The target, a HEAT repeat domain-containing protein from Zooshikellaceae, had the sequence: MPSSIEQKLNNWDGKSTDTISSIYNQYVNSKVFIPTLVTLTKSTQLQKGATWLLKKYCENALKLSDNHIVEIYQNTCSLTSWEAKLHILQCIPYMPIKHVSVKAVEIFLRQCLSERNKFVRAWAYHGFYELATQHPTFQQEVKAFFEMALRDEPASVKARIRNILKQPEAKWLKQ

The starting binder, a nanobody (VHH), had the sequence: DVQLQASGGGSVQAGGSLRLSCVASQNVARFFDMGWYRQVPGSQRERVALIRPGGTKYAGSVEGRFTISRDNAKNSIYLQMNNLKPEDSAVYYCRAWRDDEYWGQGTQVTVSS

Backbone model:
Amino acid sequence: MPSSIEQKLNNWDGKSTDTISSIYNQYVNSKVFIPTLVTLTKSTQLQKGATWLLKKYCENALKLSDNHIVEIYQNTCSLTSWEAKLHILQCIPYMPIKHVSVKAVEIFLRQCLSERNKFVRAWAYHGFYELATQHPTFQQEVKAFFEMALRDEPASVKARIRNILKQPEAKWLKQ
Amino acid sequence: DVQLQASGGGSVQAGGSLRLSCVASQNVARFFDMGWYRQVPGSQRERVALIRPGGTKYAGSVEGRFTISRDNAKNSIYLQMNNLKPEDSAVYYCRAWRDDEYWGQGTQVTVSS
């Protein structure tokens, strides 16, 4: 049977922030909240709402378990909605990239760099910064991506890249 | 906008302890990086401690003596400083980053021998 969370997300119009915030507030303390959302990231129909709720959870400083983080990263291959991709990209700074997740994250980030939506591309560059900071073998390639982006990307994407370049942890980007 | 208010500095003898606090005007949970930096006149600010969702990092000179922590309910981060040494004397600044970078106004720590 569909969970109460799944039923509520099916009824969401995909737009009303009041409605999806109400779902968050009603279920955030349920022990099945996160496991249900992680499963629903695989649903083409429900991934937009499921990833929105995961992003809200992270932004409220609630911790995802290591196992859930790994599963979220593995499930990125199922994401088709640009909004769902954007939500997960914005979660990456909250989700440590363990060695087991590196390949899935790399594939996901490369796909997101090719997206038509500039907000998805901006956060894909931020995701590559996170990946290369945690896994230095990517640093050479990500420097090249940032140099290309500063030449070719729209102003809003360049603005996010410049913000990253100001960070002390980003010294390797400027060498 | 985001305001950070640092406090808890003061004078202490070597070997003593202090706890620094940094209160944010917004929910500290939203930031990707939060941390403490210190500066001695004539030098660049140095990172003392960093807290991220993936864990904490410390400058080698303070590791084992200092602990950074976060309290979301109080919109605050803290720096517990134990076994203080005269070389720890500095102005301490808290920092937060997400889309923009924000700094506290600083709090002076003075450790006498």
């Amino acid at each position: 049977m569909p969970s109460s969370i799944e039923q509520k997300l099916n009824n969401w119009d995909g737009k009303s922030t009041d409605t999806i915030s109400s779902i968050y507030n009603q279920y955030v303390n349920s022990k099945v909240f996160i496991p249900t959302l992680v499963t629903l990231t695989k649903s083409t129909q429900l991934q937009k709402g499921a990833t929105w709720l995961l992003k809200k959870y992270c932004e409220n400083a609630l911790k995802l378990s290591d196992n859930h983080i790994v599963e979220i990263y593995q499930n990125t291959c199922s994401l088709t909605s640009w909004e769902a991709k954007l939500h997960i990209l914005q979660c990456i700074p909250y989700m440590p990239i363990k060695h087991v997740s590196v390949k899935a994250v790399e594939i996901f980030l490369r796909q997101c760099l090719s997206e038509r939506n500039k907000f998805v591309r901006a956060w894909a560059y931020h995701g590559f910064y996170e990946l290369a900071t945690q896994h230095p073998t990517f640093q050479q390639e990500v420097k090249a991506f940032f140099e290309m982006a500063l030449r070719d990307e729209p102003a809003s994407v360049k603005a996010r890249i410049r913000n990253i370049l100001k960070q002390p942890e980003a010294k390797w980007l400027k060498q | 906008d985001v305001q950070l208010q640092a406090s808890g500095g003061g004078s202490v003898q070597a070997g003593g302890s202090l706890r620094l606090s940094c209160v944010a005007s917004q929910n500290v949970a939203r930031f990707f990086d939060m941390g403490w930096y210190r500066q001695v006149p004539g030098s660049q600010r140095e990172r003392v401690a960093l807290i991220r969702p993936g864990g904490t990092k410390y400058a080698g000179s303070v590791e084992g003596r200092f602990t950074i922590s976060r309290d979301n309910a109080k919109n605050s981060i803290y720096l517990q400083m134990n076994n203080l040494k005269p070389e720890d004397s500095a102005v301490y600044y808290c920092r937060a980053w997400r889309d923009d970078e924000y700094w506290g106004q600083g709090t002076q720590v003075t450790v006498s021998s």

Residues are numbered sequentially along each chain, not by an antibody scheme. All structures and outcomes were computed, so statements about binding describe predicted interfaces that no experiment has checked.

The site was largely helical, with a ring-rich patch (target P93, Y94, W123 and H126) and scattered charges (target E59, E130, R160 and E169). In the starting binder, F32 of CDR1 rested on the patch, while R52 of CDR2 formed a salt bridge with target E130. Framework R47 and CDR2 K57 both paired with target E169. From CDR3, W97 lay against target H126, N163 and Q167, R98 paired with target E59, and D99 with target R160. Each design was made from the best one so far, the incumbent, and compared with it.

The first design, R30->V in CDR1, was predicted to be very harmful. The arginine had made a hydrogen bond involving the backbone with target Y94. The variant could not be placed reliably on the target, so what valine did there remained unknown.

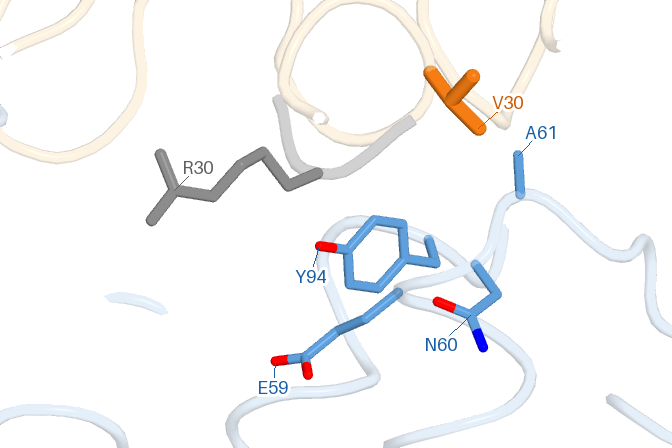
R30->V is overlaid on the earlier pose, with the old side chain gray, the new one orange, and target E59, N60, A61 and Y94 blue. These views use one predicted model apiece and draw its polar contacts as dashes; some don't hold up in repeat predictions, and the text doesn't count them.

E101->G in CDR3 gave a large predicted loss. The glutamate had no lasting contact with the target, so contacts did not explain why the variant found no dependable fit. Glycine may have made the loop too flexible.

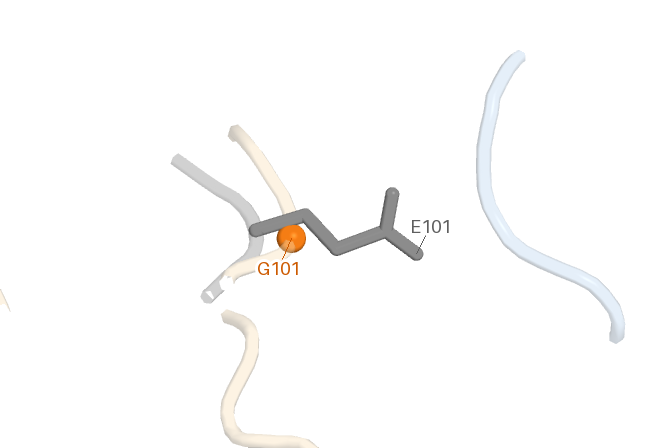
E101->G is overlaid on the earlier pose, with no target residue near enough to draw.

With A29->G + R98->K, the modelled interface improved. In CDR1, alanine had rested on target A61, whereas glycine only grazed target C58, A61 and Y94. In CDR3, lysine preserved the positive charge, the salt bridge to target E59 and the hydrogen bond to target Y94. The contacts offered no clear reason for the gain, and neither change could be credited alone. This design became the incumbent.

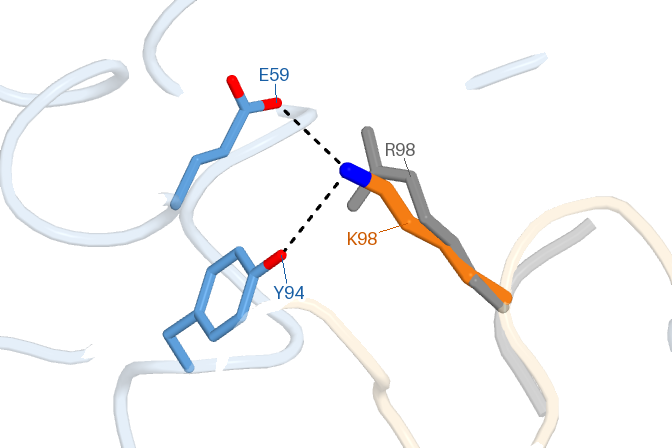
R98->K is shown with target E59 and Y94.

R30->K + P53->R + W97->L was predicted to destabilize the complex severely. Binder R30 had hydrogen-bonded to target Y94, and P53 of CDR2 had leaned on that same tyrosine. Binder W97 had covered target H126, N163, I164 and Q167. No trustworthy arrangement emerged, and the blame could not be divided among the changes.

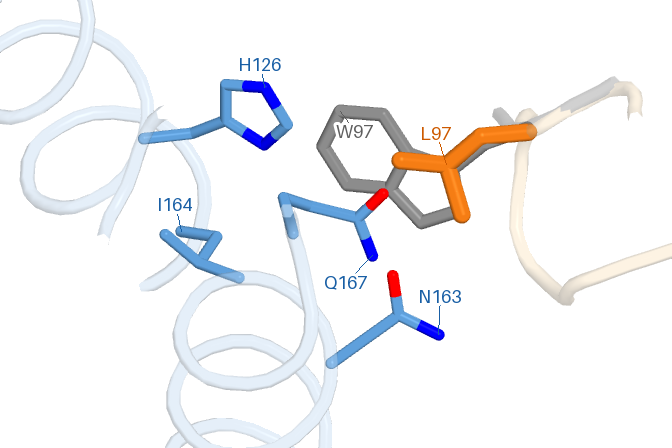
W97->L is superimposed on the earlier pose beside target H126, N163, I164 and Q167.

The design carrying F32->P was expected to be a much weaker binder. Phenylalanine had spanned target P93, Y94, W123 and H126, and the variant's placement was uncertain. Proline is smaller and restricts the backbone, which CDR1, with its other residues as they then stood, apparently could not accommodate.

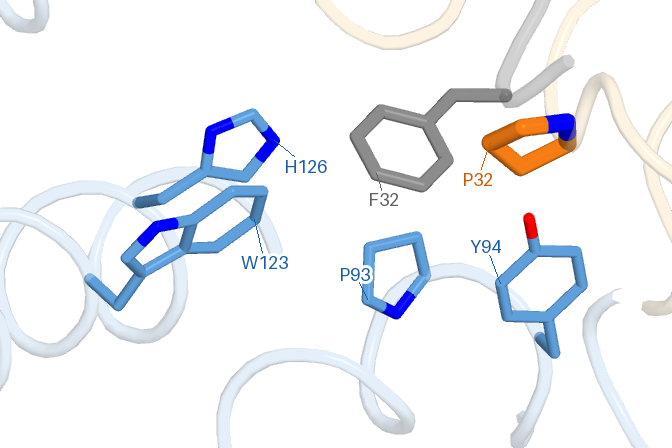
F32->P appears with target P93, Y94, W123 and H126.

W97->L on its own brought a large predicted loss, with no convincing model of the complex. Tryptophan had supplied a broad packing surface and a hydrogen bond to target N163. Leucine has neither a flat ring nor a side-chain donor, which probably made it a poor substitute.

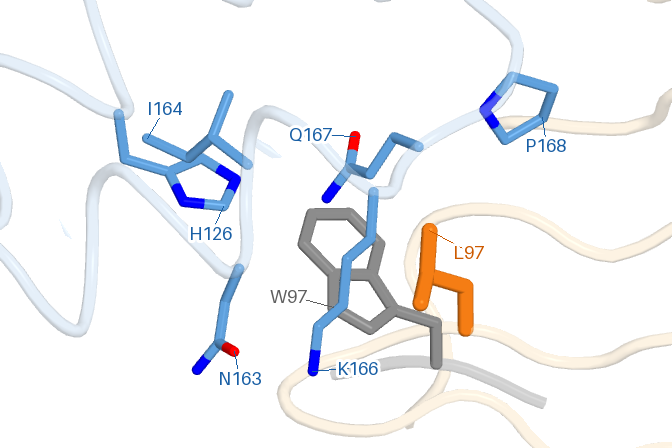
W97->L is drawn among target H126, N163, I164, K166, Q167 and P168.

G54->A in CDR2 was predicted to be helpful. Glycine had only brushed target P96, while alanine settled against target Q134. The added methyl group may have filled a little space or steadied the loop. The change was carried forward.

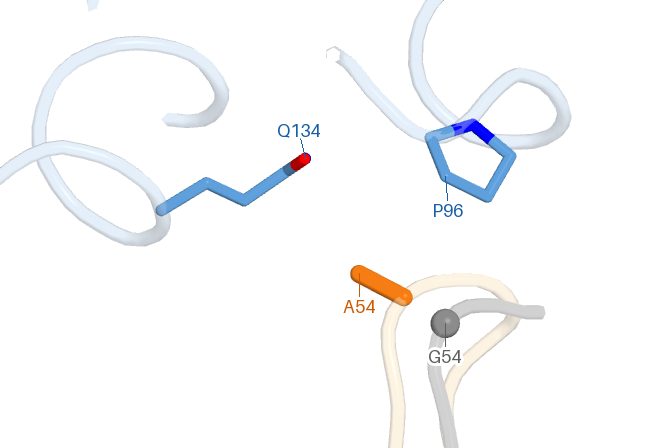
G54->A is shown with target P96 and Q134.

Under F32->Q + K57->N, the modelled interface deteriorated sharply. Binder F32 had occupied the ring-rich patch, and K57 had lain against target E169. The new contacts could not be established, but a polar amide on the patch, the removal of a positive charge near glutamate, or both could have been responsible.

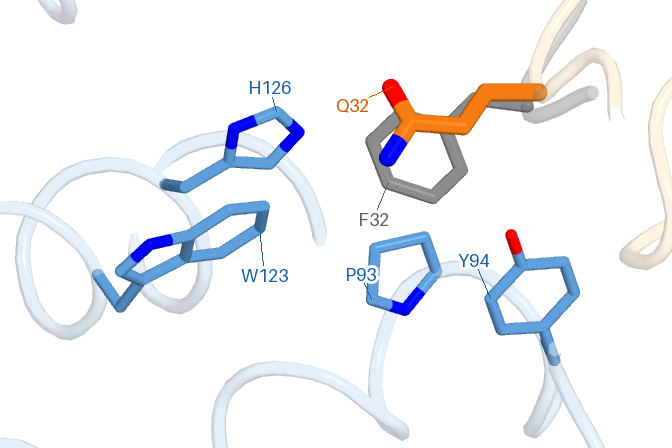
F32->Q is seen beside target P93, Y94, W123 and H126.

R52->H + D99->L was predicted to be very harmful, and the binder's position became uncertain. Binder R52 had paired with target E130, while D99 had paired with target R160 and made a backbone hydrogen bond with target N163. A mostly neutral histidine and a nonpolar leucine were unlikely to replace those salt bridges.

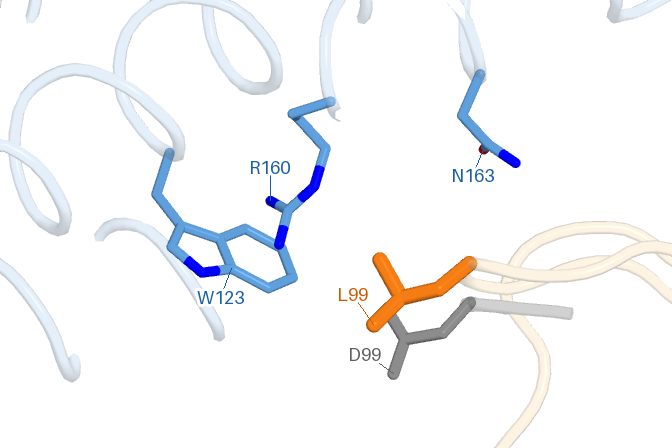
D99->L appears with target W123, R160 and N163.

L50->Q + W97->F produced a predicted loss. In CDR2, glutamine lay against target E169 as leucine had. Phenylalanine, however, retained only target Q167, giving up the packing against target H126 and N163 and the hydrogen bond to the latter. Binder R95 also lost its hydrogen bond to target Q167. These contacts pointed to the smaller ring, although it was not tested alone.

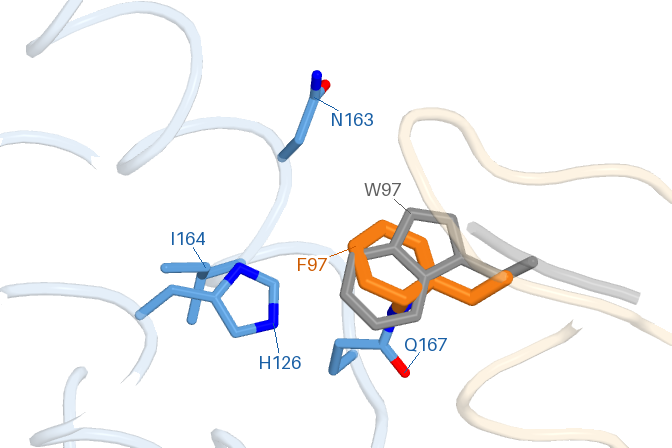
W97->F is shown with target H126, N163, I164 and Q167.

F32->W + K57->D was predicted to destabilize the complex greatly, leaving no reliable geometry to inspect. Tryptophan might have crowded the patch where phenylalanine had fitted, and aspartate would have brought a negative charge to where lysine had met target E169.

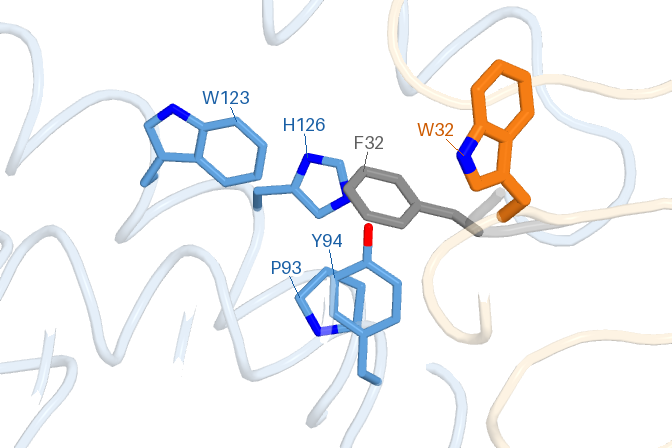
F32->W is overlaid on the earlier pose with target P93, Y94, W123 and H126.

K57->N + W97->L was expected to yield a far weaker binder. It removed the lysine beside target E169 and the tryptophan over target H126, N163 and Q167, and no credible fit resulted. Since the leucine had already been a large predicted loss alone, this design revealed little about the asparagine.

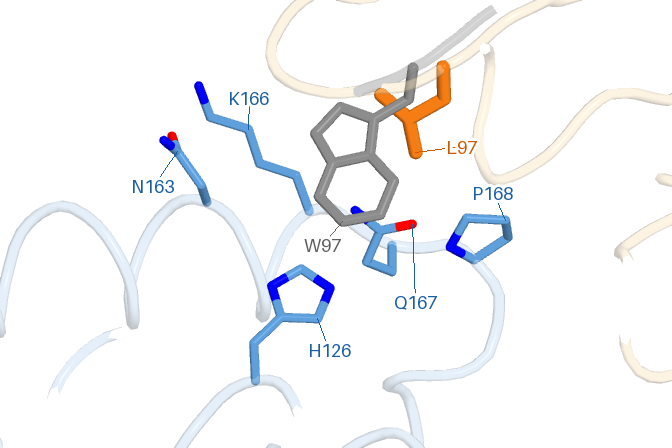
W97->L is drawn with target H126, N163, K166, Q167 and P168.

N27->Q in CDR1 was predicted to be harmless, though no gain. Asparagine had skimmed target N60 and A61, and the longer amide skimmed target E59 and N60, as might be expected at the rim of an interface. The incumbent stayed.

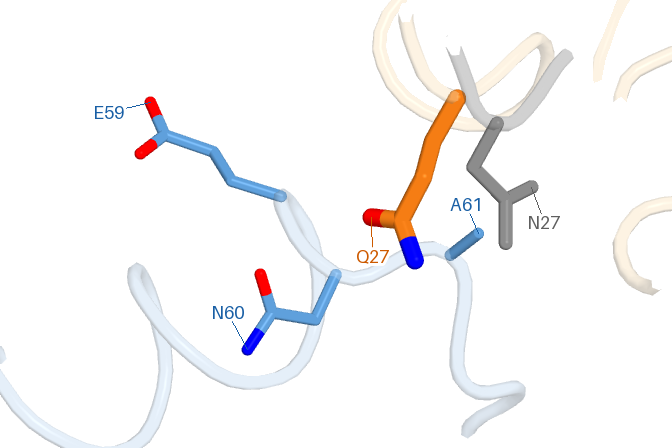
N27->Q appears beside target E59, N60 and A61.

A large predicted loss followed R52->T + D99->L. The binder's charged partners for target E130 and R160 were again removed together, and again its placement was unresolved. Both such designs contained L99, so the separate importance of R52 remained open.

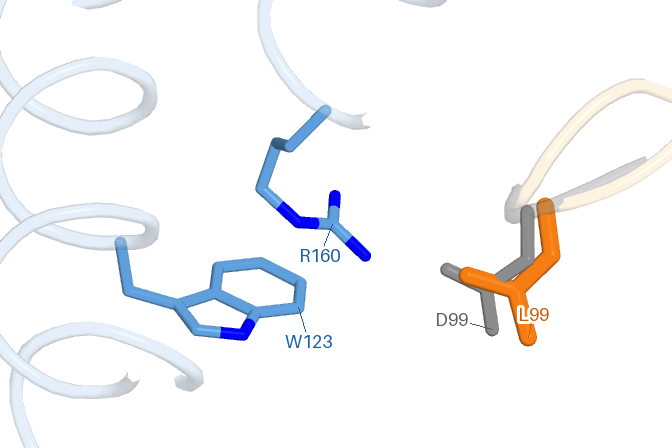
D99->L is superimposed on the earlier pose with target W123 and R160.

R30->V + F31->M + F32->P was predicted to stabilize the complex, and the binder shifted on the target. V30 kept the backbone hydrogen bond with target Y94, added a main-chain to main-chain bond with target E59, and nestled against target E59, N60, A61 and Y94. Binder F31 had grazed target Y94, whereas M31 made no persistent contact. Binder P32 held target P93 and Y94 but no longer reached W123 or H126.

Elsewhere, binder D33 and R47 gained contact with target P168, although D33 also approached the like-charged target E130. Binder A54, R95 and W97 let go of target Q134, Q167 and H126, respectively. Valine and proline had each been a large predicted loss alone, so the neighbouring changes probably reshaped CDR1 cooperatively, perhaps aided by those adopted earlier. This design became the incumbent.

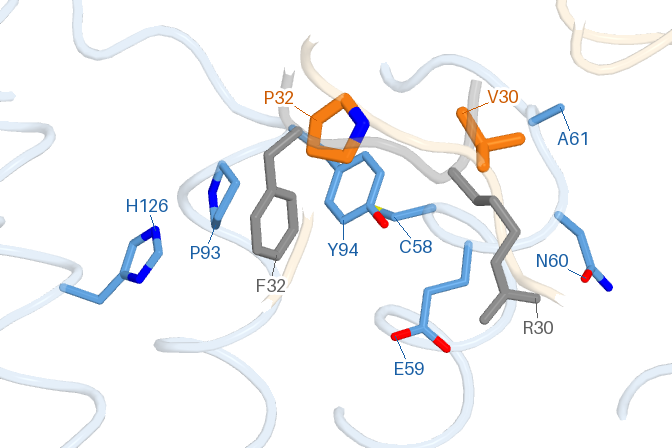
R30->V + F32->P is shown with target C58, E59, N60, A61, P93, Y94 and H126.

With V30->R + D33->T + W97->Y, the modelled interface deteriorated greatly. Arginine only brushed target E59, N60 and Y94, without valine's packing or backbone bonds. Threonine stayed against target P168 and removed the like-charge pairing. Tyrosine still lay on target Q167 and P168 but lacked tryptophan's hydrogen bond to the backbone of target K166. Binder K98 also lost target E59, and D99 lost target W123. New interactions of binder R52, A54 and N72 with target E169, Q134 and A61, respectively, evidently did not compensate.

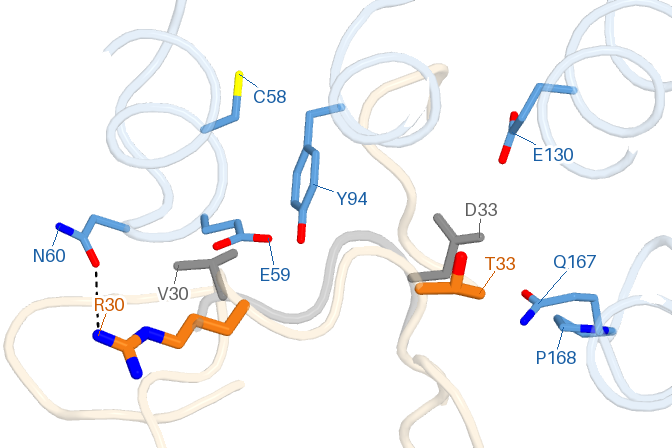
V30->R + D33->T is drawn with target C58, E59, N60, Y94, E130, Q167 and P168.

R52->Y + E101->Y was predicted to be very harmful. In the incumbent, R52 had formed a salt bridge with target E130 and touched target E169, while E101 had rested against target K166. The variant had no well-defined placement, possibly because bulky neutral rings suited these charged surroundings poorly.

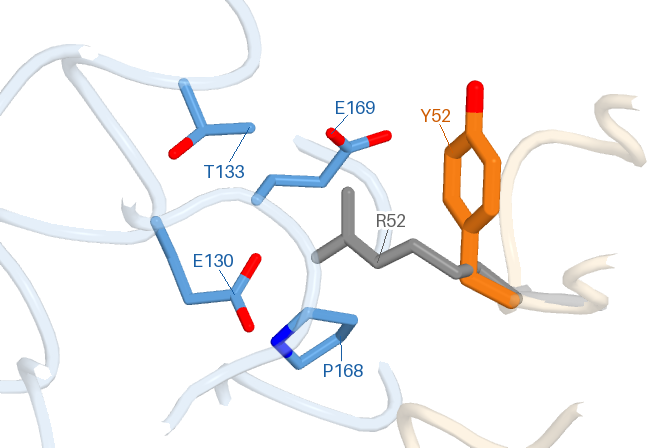
R52->Y is overlaid on the earlier pose with target E130, T133, P168 and E169.

The best design overall combined A29->G + R30->V + F31->M + F32->P + G54->A + R98->K. Its interface was modelled with confidence, and it was expected to be a much stronger binder than the start. Its sequence was: DVQLQASGGGSVQAGGSLRLSCVASQNVGVMPDMGWYRQVPGSQRERVALIRPAGTKYAGSVEGRFTISRDNAKNSIYLQMNNLKPEDSAVYYCRAWKDDEYWGQGTQVTVSS

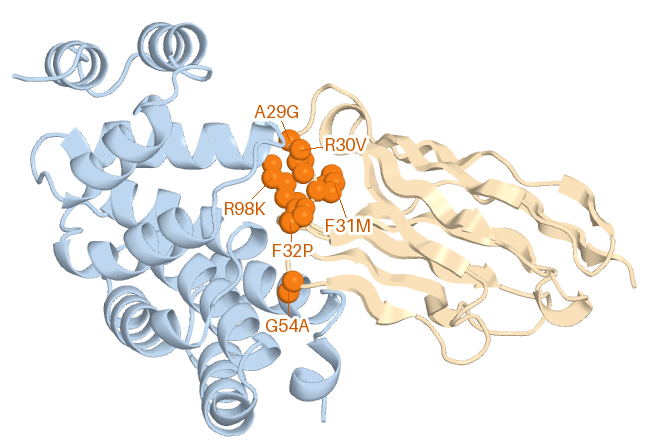
The whole final complex is shown with the target pale blue, the binder pale orange, and side chains that differ from the start as orange spheres.

Against this target, the predictions favored a CDR1 with compact, nonpolar V30 and P32 on the surface formed by target E59 to A61, P93 and Y94, but only when they were introduced together, alongside M31. In CDR2 they preferred alanine to glycine at position 54. In CDR3 they favored tryptophan at 97, whose broad ring and hydrogen-bond donor finally engaged target K166 to P168. Every design with a smaller residue there was a predicted loss, although only leucine was tested alone.

The favored designs also met the target's glutamates with positive side chains: binder K98 at target E59, R52 at target E130, and R47 and K57 at target E169. They kept acidic D99 and E101 near target R160 and K166. The predictions argued against neutralizing or reversing the charges at binder positions 52, 57, 99 and 101, mostly on the evidence of combined changes, and against shrinking W97 or altering positions 30 and 32 one at a time.